Target: a bacterial S26 family signal peptidase.

Target sequence: MRSRKYSGPRRNRRLAPAPVVLRRVNGNSMLPTLADGQLVVARQTRDLTVGDVVIVTHDGLEKIKRIEHHEGDLVYLLGDNPSESTDSRTLGWLPAKTISAKVIWPKLTT

Starting minibinder: MEKVIEKKLSKKEFEEFVDKLVKAAEAGDDKGLFKVLYDFFKKINVPVSQEDLEKGKFPPFSNMDYDPKTGTVYLYSAEISQ

Predicted complex (target, then binder):
């Protein structure tokens, strides 16, 4: 069955946060940890620890990154694949409140 | 361009899905996790097989969200950062 498609910023501004979300990784910024096309399950949580892989929103775009540092209300986020990642190395510290979810599956080896 | 598919699912049904999904995810039970996903997509009439999910052949959307006020599951694709 083919559905009429909708796009744009309505999703980002009008959806209530869900306790769990599904996301498909797009691109190589988290290699070798997460591959392009990889399904992830993430949950909404306030329990964020250095080393967690999280979903963050920056300039209206979702990113999947790892918490390298967490200081007060700020986080320093890095992709696991530096050559393919736009992250805190160029964006600087980001508000922790922009993290919407923590990846809970797949299990991460590190 | 994002593409959005909307499906109805009650808050109770979604919460049951969440409980099962989180339990399987935290236990590292990959087969159980894929079964929970399969059952969820079947319940909301999205065609997918458990075998396809296990092979990474996820339906052609990158995101799922839920709105408990309207009982609406949103399935869509979005631009994802590098």
């Amino acid at each position: 069955m083919r559905s009429r498609k909708y796009s744009g910023p309505r999703r980002n501004r009008r959806l209530a946060p869900a306790p769990v979300v599904l996301r498909r990784v797009n691109g190589n910024s988290m290699l070798p940890t997460l591959a392009d096309g990889q399904l992830v399950v993430a949950r909404q949580t306030r329990d964020l620890t250095v080393g967690d892989v999280v979903i963050v929103t920056h300039d209206g775009l979702e990113k999947i990154k790892r918490i390298e540092h967490h200081e007060g209300d700020l986080v320093y986020l890095l992709g696991d694949n530096p050559s393919e990642s736009t992250d805190s190395r160029t964006l600087g510290w980001l508000p922790a409140k922009t993290i919407s979810a923590k990846v809970i599956w797949p299990k991460l080896t590190t | 361009m994002e593409k959005v598919i909307e499906k109805k699912l009650s808050k109770k049904e979604f919460e049951e899905f969440v409980d099962k999904l989180v339990k399987a995810a935290e236990a590292g039970d990959d087969k159980g996790l894929f079964k929970v996903l399969y059952d969820f997509f079947k319940k909301i009439n999205v065609p997918v097989s458990q075998e396809d999910l296990e092979k990474g052949k996820f339906p052609p959307f990158s995101n799922m969200d839920y709105d408990p006020k309207t009982g609406t599951v949103y399935l869509y694709s979005a631009e994802i950062s590098q």

All structures and binding effects described here were computed, not measured.

## Trial 1: F58Y, S62D

Swapping in F58Y and S62D gave a better predicted binder. Binder Asp62 kept serine's backbone hydrogen bond to target Arg24 and added a salt bridge, while Tyr58 lost phenylalanine's packing against target Leu22 and Leu39. The charge pairing plausibly outweighed that loss, though neither swap was tested alone. This variant became the parent sequence, the base for further swaps.

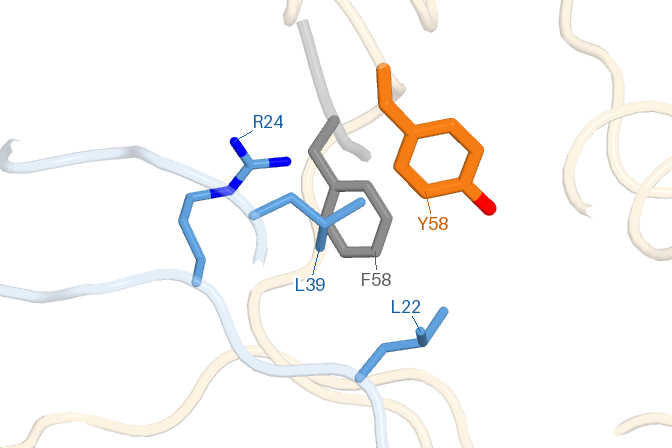
F58Y near target Leu22, Arg24 and Leu39, with the old side chain gray, the new one orange and target residues blue. Each close-up shows one of several predicted models, with close polar atoms joined by dashes; the discussion ignores those that don't recur across predictions.

## Trial 2: V18A, Y66L

V18A with Y66L left predicted binding about the same. In a shifted pose, binder residue 18 lost its hold on target Pro19 and Val20, while binder Leu66 gained packing and a backbone hydrogen bond with that valine. These changes may have cancelled out, and the parent sequence stayed.

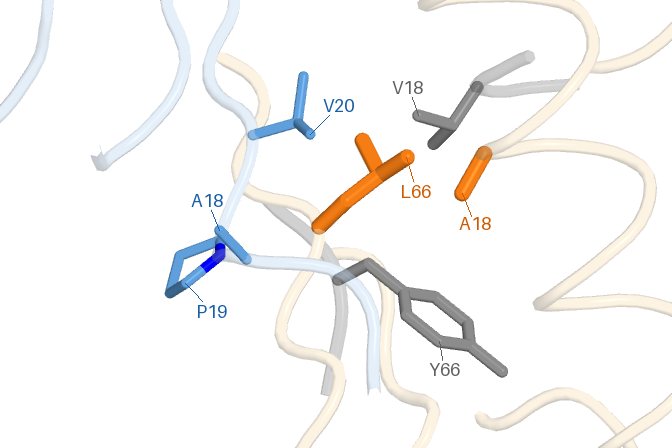
Y66L and V18A beside target Ala18, Pro19 and Val20.

## Trial 3: K7V, N63M

The K7V and N63M pair was computed to be roughly neutral and was not kept. Binder position 7 made no lasting contact as either residue. Binder Met63 lay against target Arg23, as asparagine had, and also reached target Tyr6, without evident net benefit.

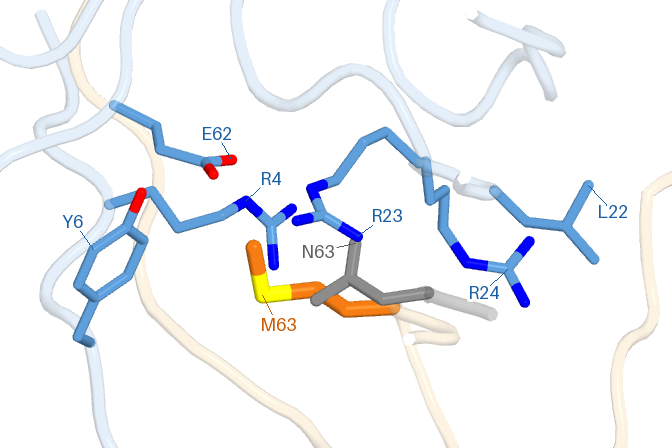
N63M among target Tyr6, Arg23, Arg24 and Glu62.

## Trial 4: G28D, D65Q

With G28D and D65Q, predicted binding was weaker. Binder Asp28 settled against target Lys107, but neutral Gln65 lost aspartate's salt bridge to target Arg23, and the pose moved. The missing charge pair was a likely cost. Both swaps were dropped.

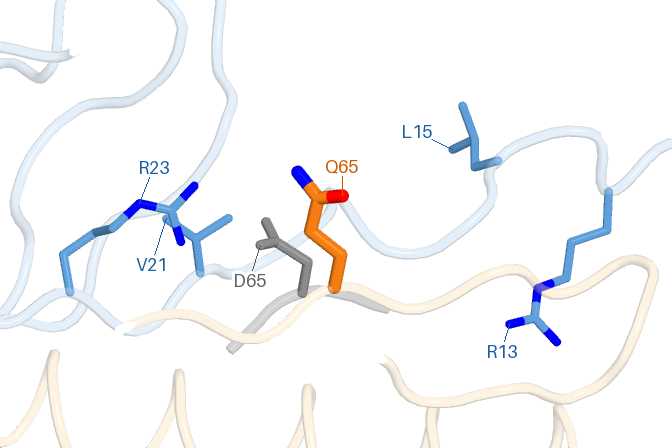
D65Q with target Leu15, Val21 and Arg23.

## Trial 5: F14L, E26P

F14L plus E26P made a much poorer predicted binder, which was discarded. In the binder's first helix, the smaller Leu14 still touched target Pro19 but no longer Val20. Binder Pro26 gave up glutamate's salt bridge to target Arg43 and backbone hydrogen bond to target Lys107. Proline may also have distorted the helix.

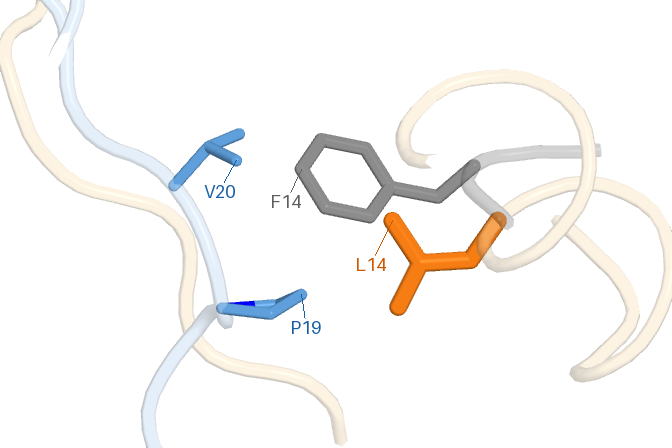
F14L next to target Pro19 and Val20.

## Trial 6: V22A, Y58T

V22A and Y58T left the design less likely to bind, by the model, and were set aside. Binder Ala22 only grazed target Arg43 and Ile104, where valine had packed. Thr58, in a binder loop, hydrogen-bonded to target Arg24, apparently too little compensation.

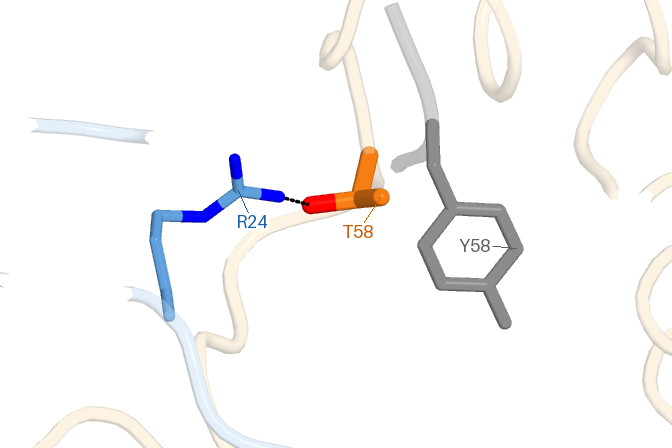
Y58T beside target Arg24.

## Trial 7: D30V, M64Y

Combining D30V with M64Y was computed to be unfavorable. Binder Val30 had no polar side chain to maintain the hydrogen bond to target Trp105. On the binder's second strand, Tyr64 stayed paired with target Leu22 but lost methionine's contacts with target Val21 and Arg23. Either loss could have mattered, and neither swap was kept.

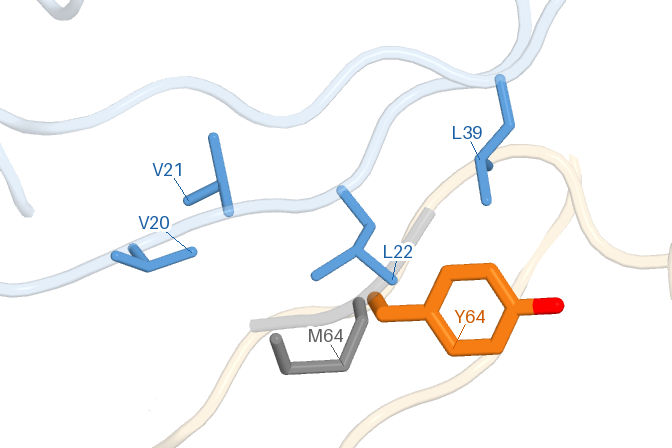
M64Y near target Val21, Leu22 and Leu39.

## Trial 8: L21M, E26R

After L21M and E26R, predicted binding weakened, so the parent sequence stood. Binder Met21 rested on target Val41 as leucine had. The charge reversal looked the likelier cause: binder Arg26 lost the links to target Arg43 and Lys107, whose positive charges would tend to repel it.

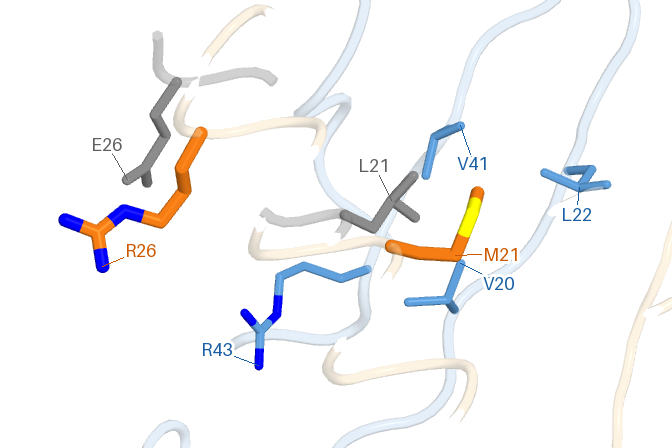
L21M and E26R with target Val41 and Arg43.

## Trial 9: D65W, D67Q

The variant carrying D65W and D67Q was far less likely to bind, by the model, and was dropped. Binder Gln67 preserved packing with target Leu15, but Trp65 forfeited the salt bridge to target Arg23. Binder Asp62 also lost its backbone bond to target Arg24, suggesting that the bulky ring disturbed the strand pairing.

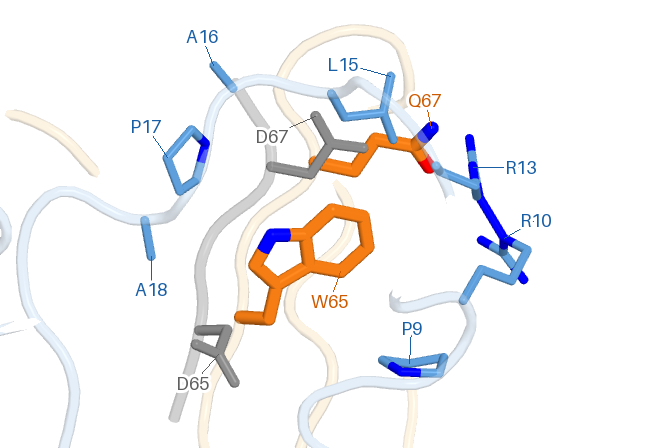
D65W and D67Q near target Arg10, Leu15, Ala16 and Pro17.

## Trial 10: V18A, N63M

Together, V18A and N63M strengthened predicted binding and entered the parent sequence. Binder Ala18 still met target Pro19 and Val20, and binder Met63 still met target Arg23. Elsewhere, binder Phe61 gained packing with target Leu22 and Leu39, and binder Phe14 with target Ala18, although the salt bridge to target Arg24 disappeared. Better seating of these rings may explain the gain. Each swap had earlier appeared in a neutral pair, so neither could take sole credit.

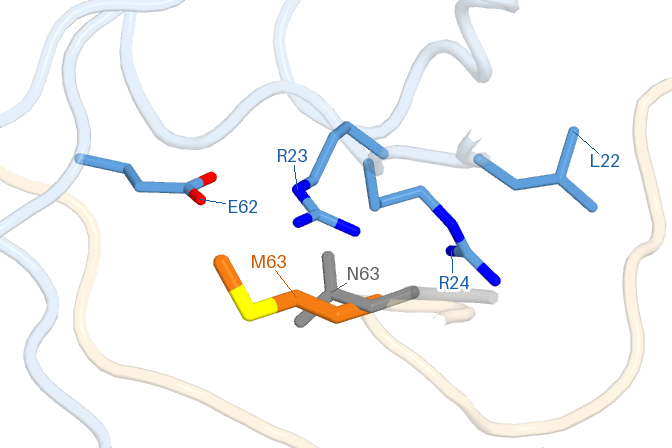
N63M beside target Leu22, Arg23, Arg24 and Glu62.

## Trial 11: M1Q, E79N

M1Q and E79N made little difference to predicted binding and were not retained. Binder residue 1 stayed off the target, while Asn79 lost glutamate's packing and hydrogen bond with target Tyr6. The pose shifted and the salt bridge to target Arg24 returned, perhaps offsetting the losses.

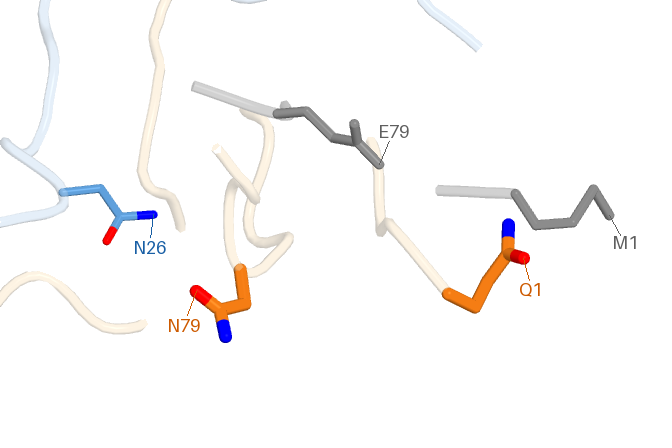
E79N and M1Q with target Asn26, the old binder overlaid on the new pose.

## Trial 12: F41Y, D62R

With F41Y and D62R, the design was about as likely to bind, by the model, and the parent sequence remained. Binder residue 41 merely brushed target Leu22 either way. Binder Arg62 kept the backbone pairing with target Arg24 and added a hydrogen bond to target Val25's backbone, while binder Phe61 lost its packing. A negative charge at binder position 62 thus seemed dispensable here.

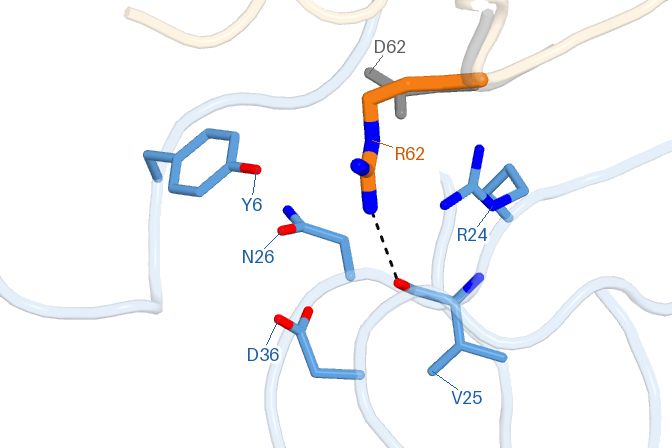
D62R near target Arg24, Val25 and Asn26.

## Trial 13: F17H, L21Q

F17H with L21Q yielded a poorer predicted binder, which was not kept. Binder His17 lost a faint contact with target Val20, and Gln21 only skimmed target Val41, where leucine had packed. Polar side chains probably suited this nonpolar patch less well.

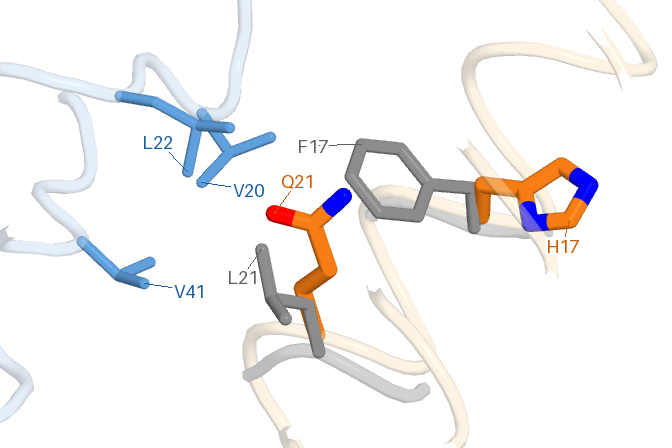
L21Q and F17H beside target Val20, Leu22 and Val41.

## Trial 14: A25F, Y66K

A25F and Y66K were computed to be strongly unfavorable as a pair and were discarded. Binder Ala25 had fitted against target Ile104 and Trp105, whereas phenylalanine kept only Ile104. Binder Lys66 gained a backbone bond to target Ala16, but the pose moved and binder Asp30 lost its hydrogen bond to target Trp105. Crowding by the new ring was one plausible cause.

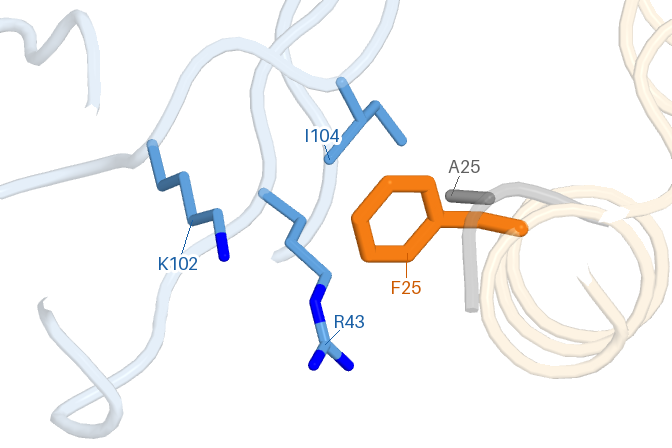
A25F near target Arg43, Lys102 and Ile104, the old binder overlaid on the new pose.

## Trial 15: L37M, D65Y

Under L37M and D65Y, predicted binding was weaker, and the parent sequence held. Binder Met37 reached target Leu39 as well as Leu22, but Tyr65 lost the salt bridge to target Arg23. Like glutamine and tryptophan before it, tyrosine lacked the charge that this site appeared to favor.

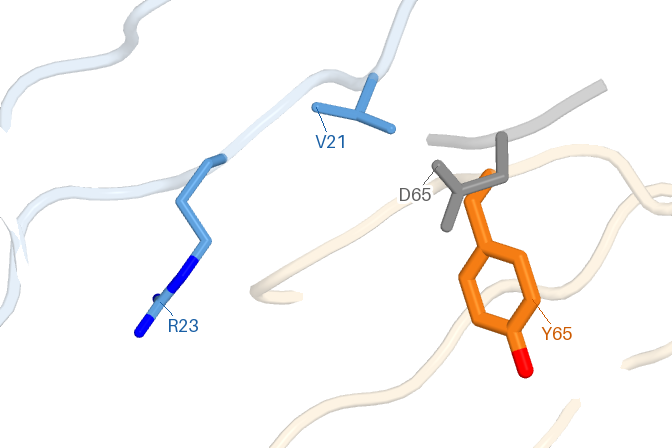
D65Y next to target Val21 and Arg23.

## Trial 16: A18I, A78R

Introducing A18I and A78R produced a poorer predicted binder, so both were dropped. Binder Ile18 touched target Val20 but not Pro19, and binder residue 78 remained marginal. The pose shifted and binder Phe14 lost its packing along target Ala18 to Val20, possibly because isoleucine pushed the helix away.

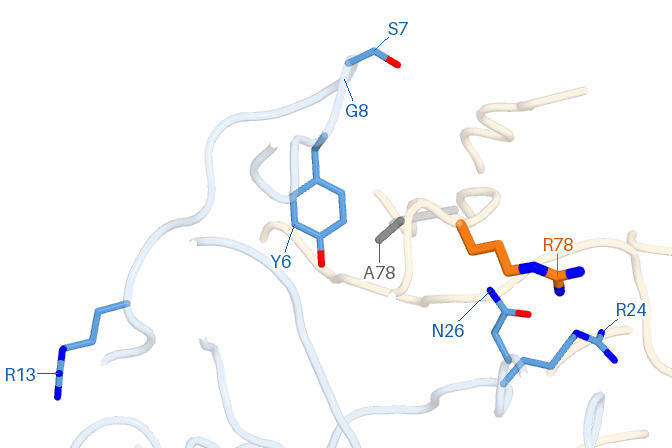
A78R among target Tyr6, Ser7, Arg24 and Asn26.

## Trial 17: A18V, F61N

A18V plus F61N made predicted binding much weaker, and neither was carried forward. Binder Val18 kept alanine's contacts with target Pro19 and Val20, whereas the small, polar Asn61 lost phenylalanine's packing on target Leu22 and Leu39. Earlier parent sequences had tolerated that valine, so losing the ring was the likelier cause.

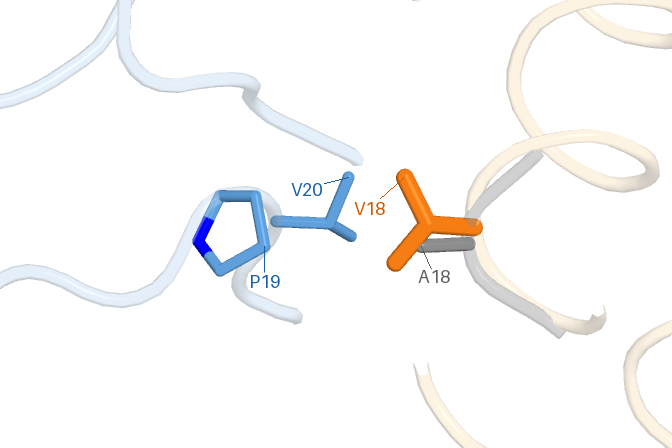
A18V beside target Pro19 and Val20.

## The resulting design

The best design came from trial 10 and carried V18A, F58Y, S62D and N63M. It was a far better predicted binder than the start, with a confidently modelled interface.

Final sequence: MEKVIEKKLSKKEFEEFADKLVKAAEAGDDKGLFKVLYDFFKKINVPVSQEDLEKGKYPPFDMMDYDPKTGTVYLYSAEISQ

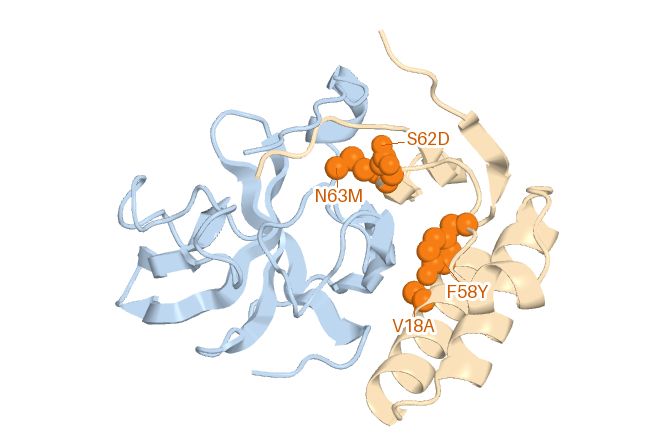
The final complex, with the target pale blue, the binder pale orange and side chains that differ from the start as orange spheres.

## What the target wants

Because swaps came in pairs, preferences at single positions remained inferences. The predictions favored a binder strand whose residues 62 and 64 paired through the backbone with target Arg24 and Leu22, with methionines at 63 and 64 supplying packing. They also favored acidic binder residues at 65 and 26, opposite target Arg23 and Arg43, and a hydrogen-bond acceptor at 30 for target Trp105.

Nonpolar packing supplied much of the rest: binder Phe61 on target Leu22 and Leu39, binder Phe14 on target Pro19 and Val20, and binder Leu21 and Val22 on target Val41 and Ile104. Small side chains appeared to suit binder positions 18 and 25, while position 62 accepted either charge.

By these predictions, the binder changes to avoid were removing the acids at 26 or 65, making 21 or 61 polar, trimming 14 or 22, and placing isoleucine at 18 or a large ring at 25.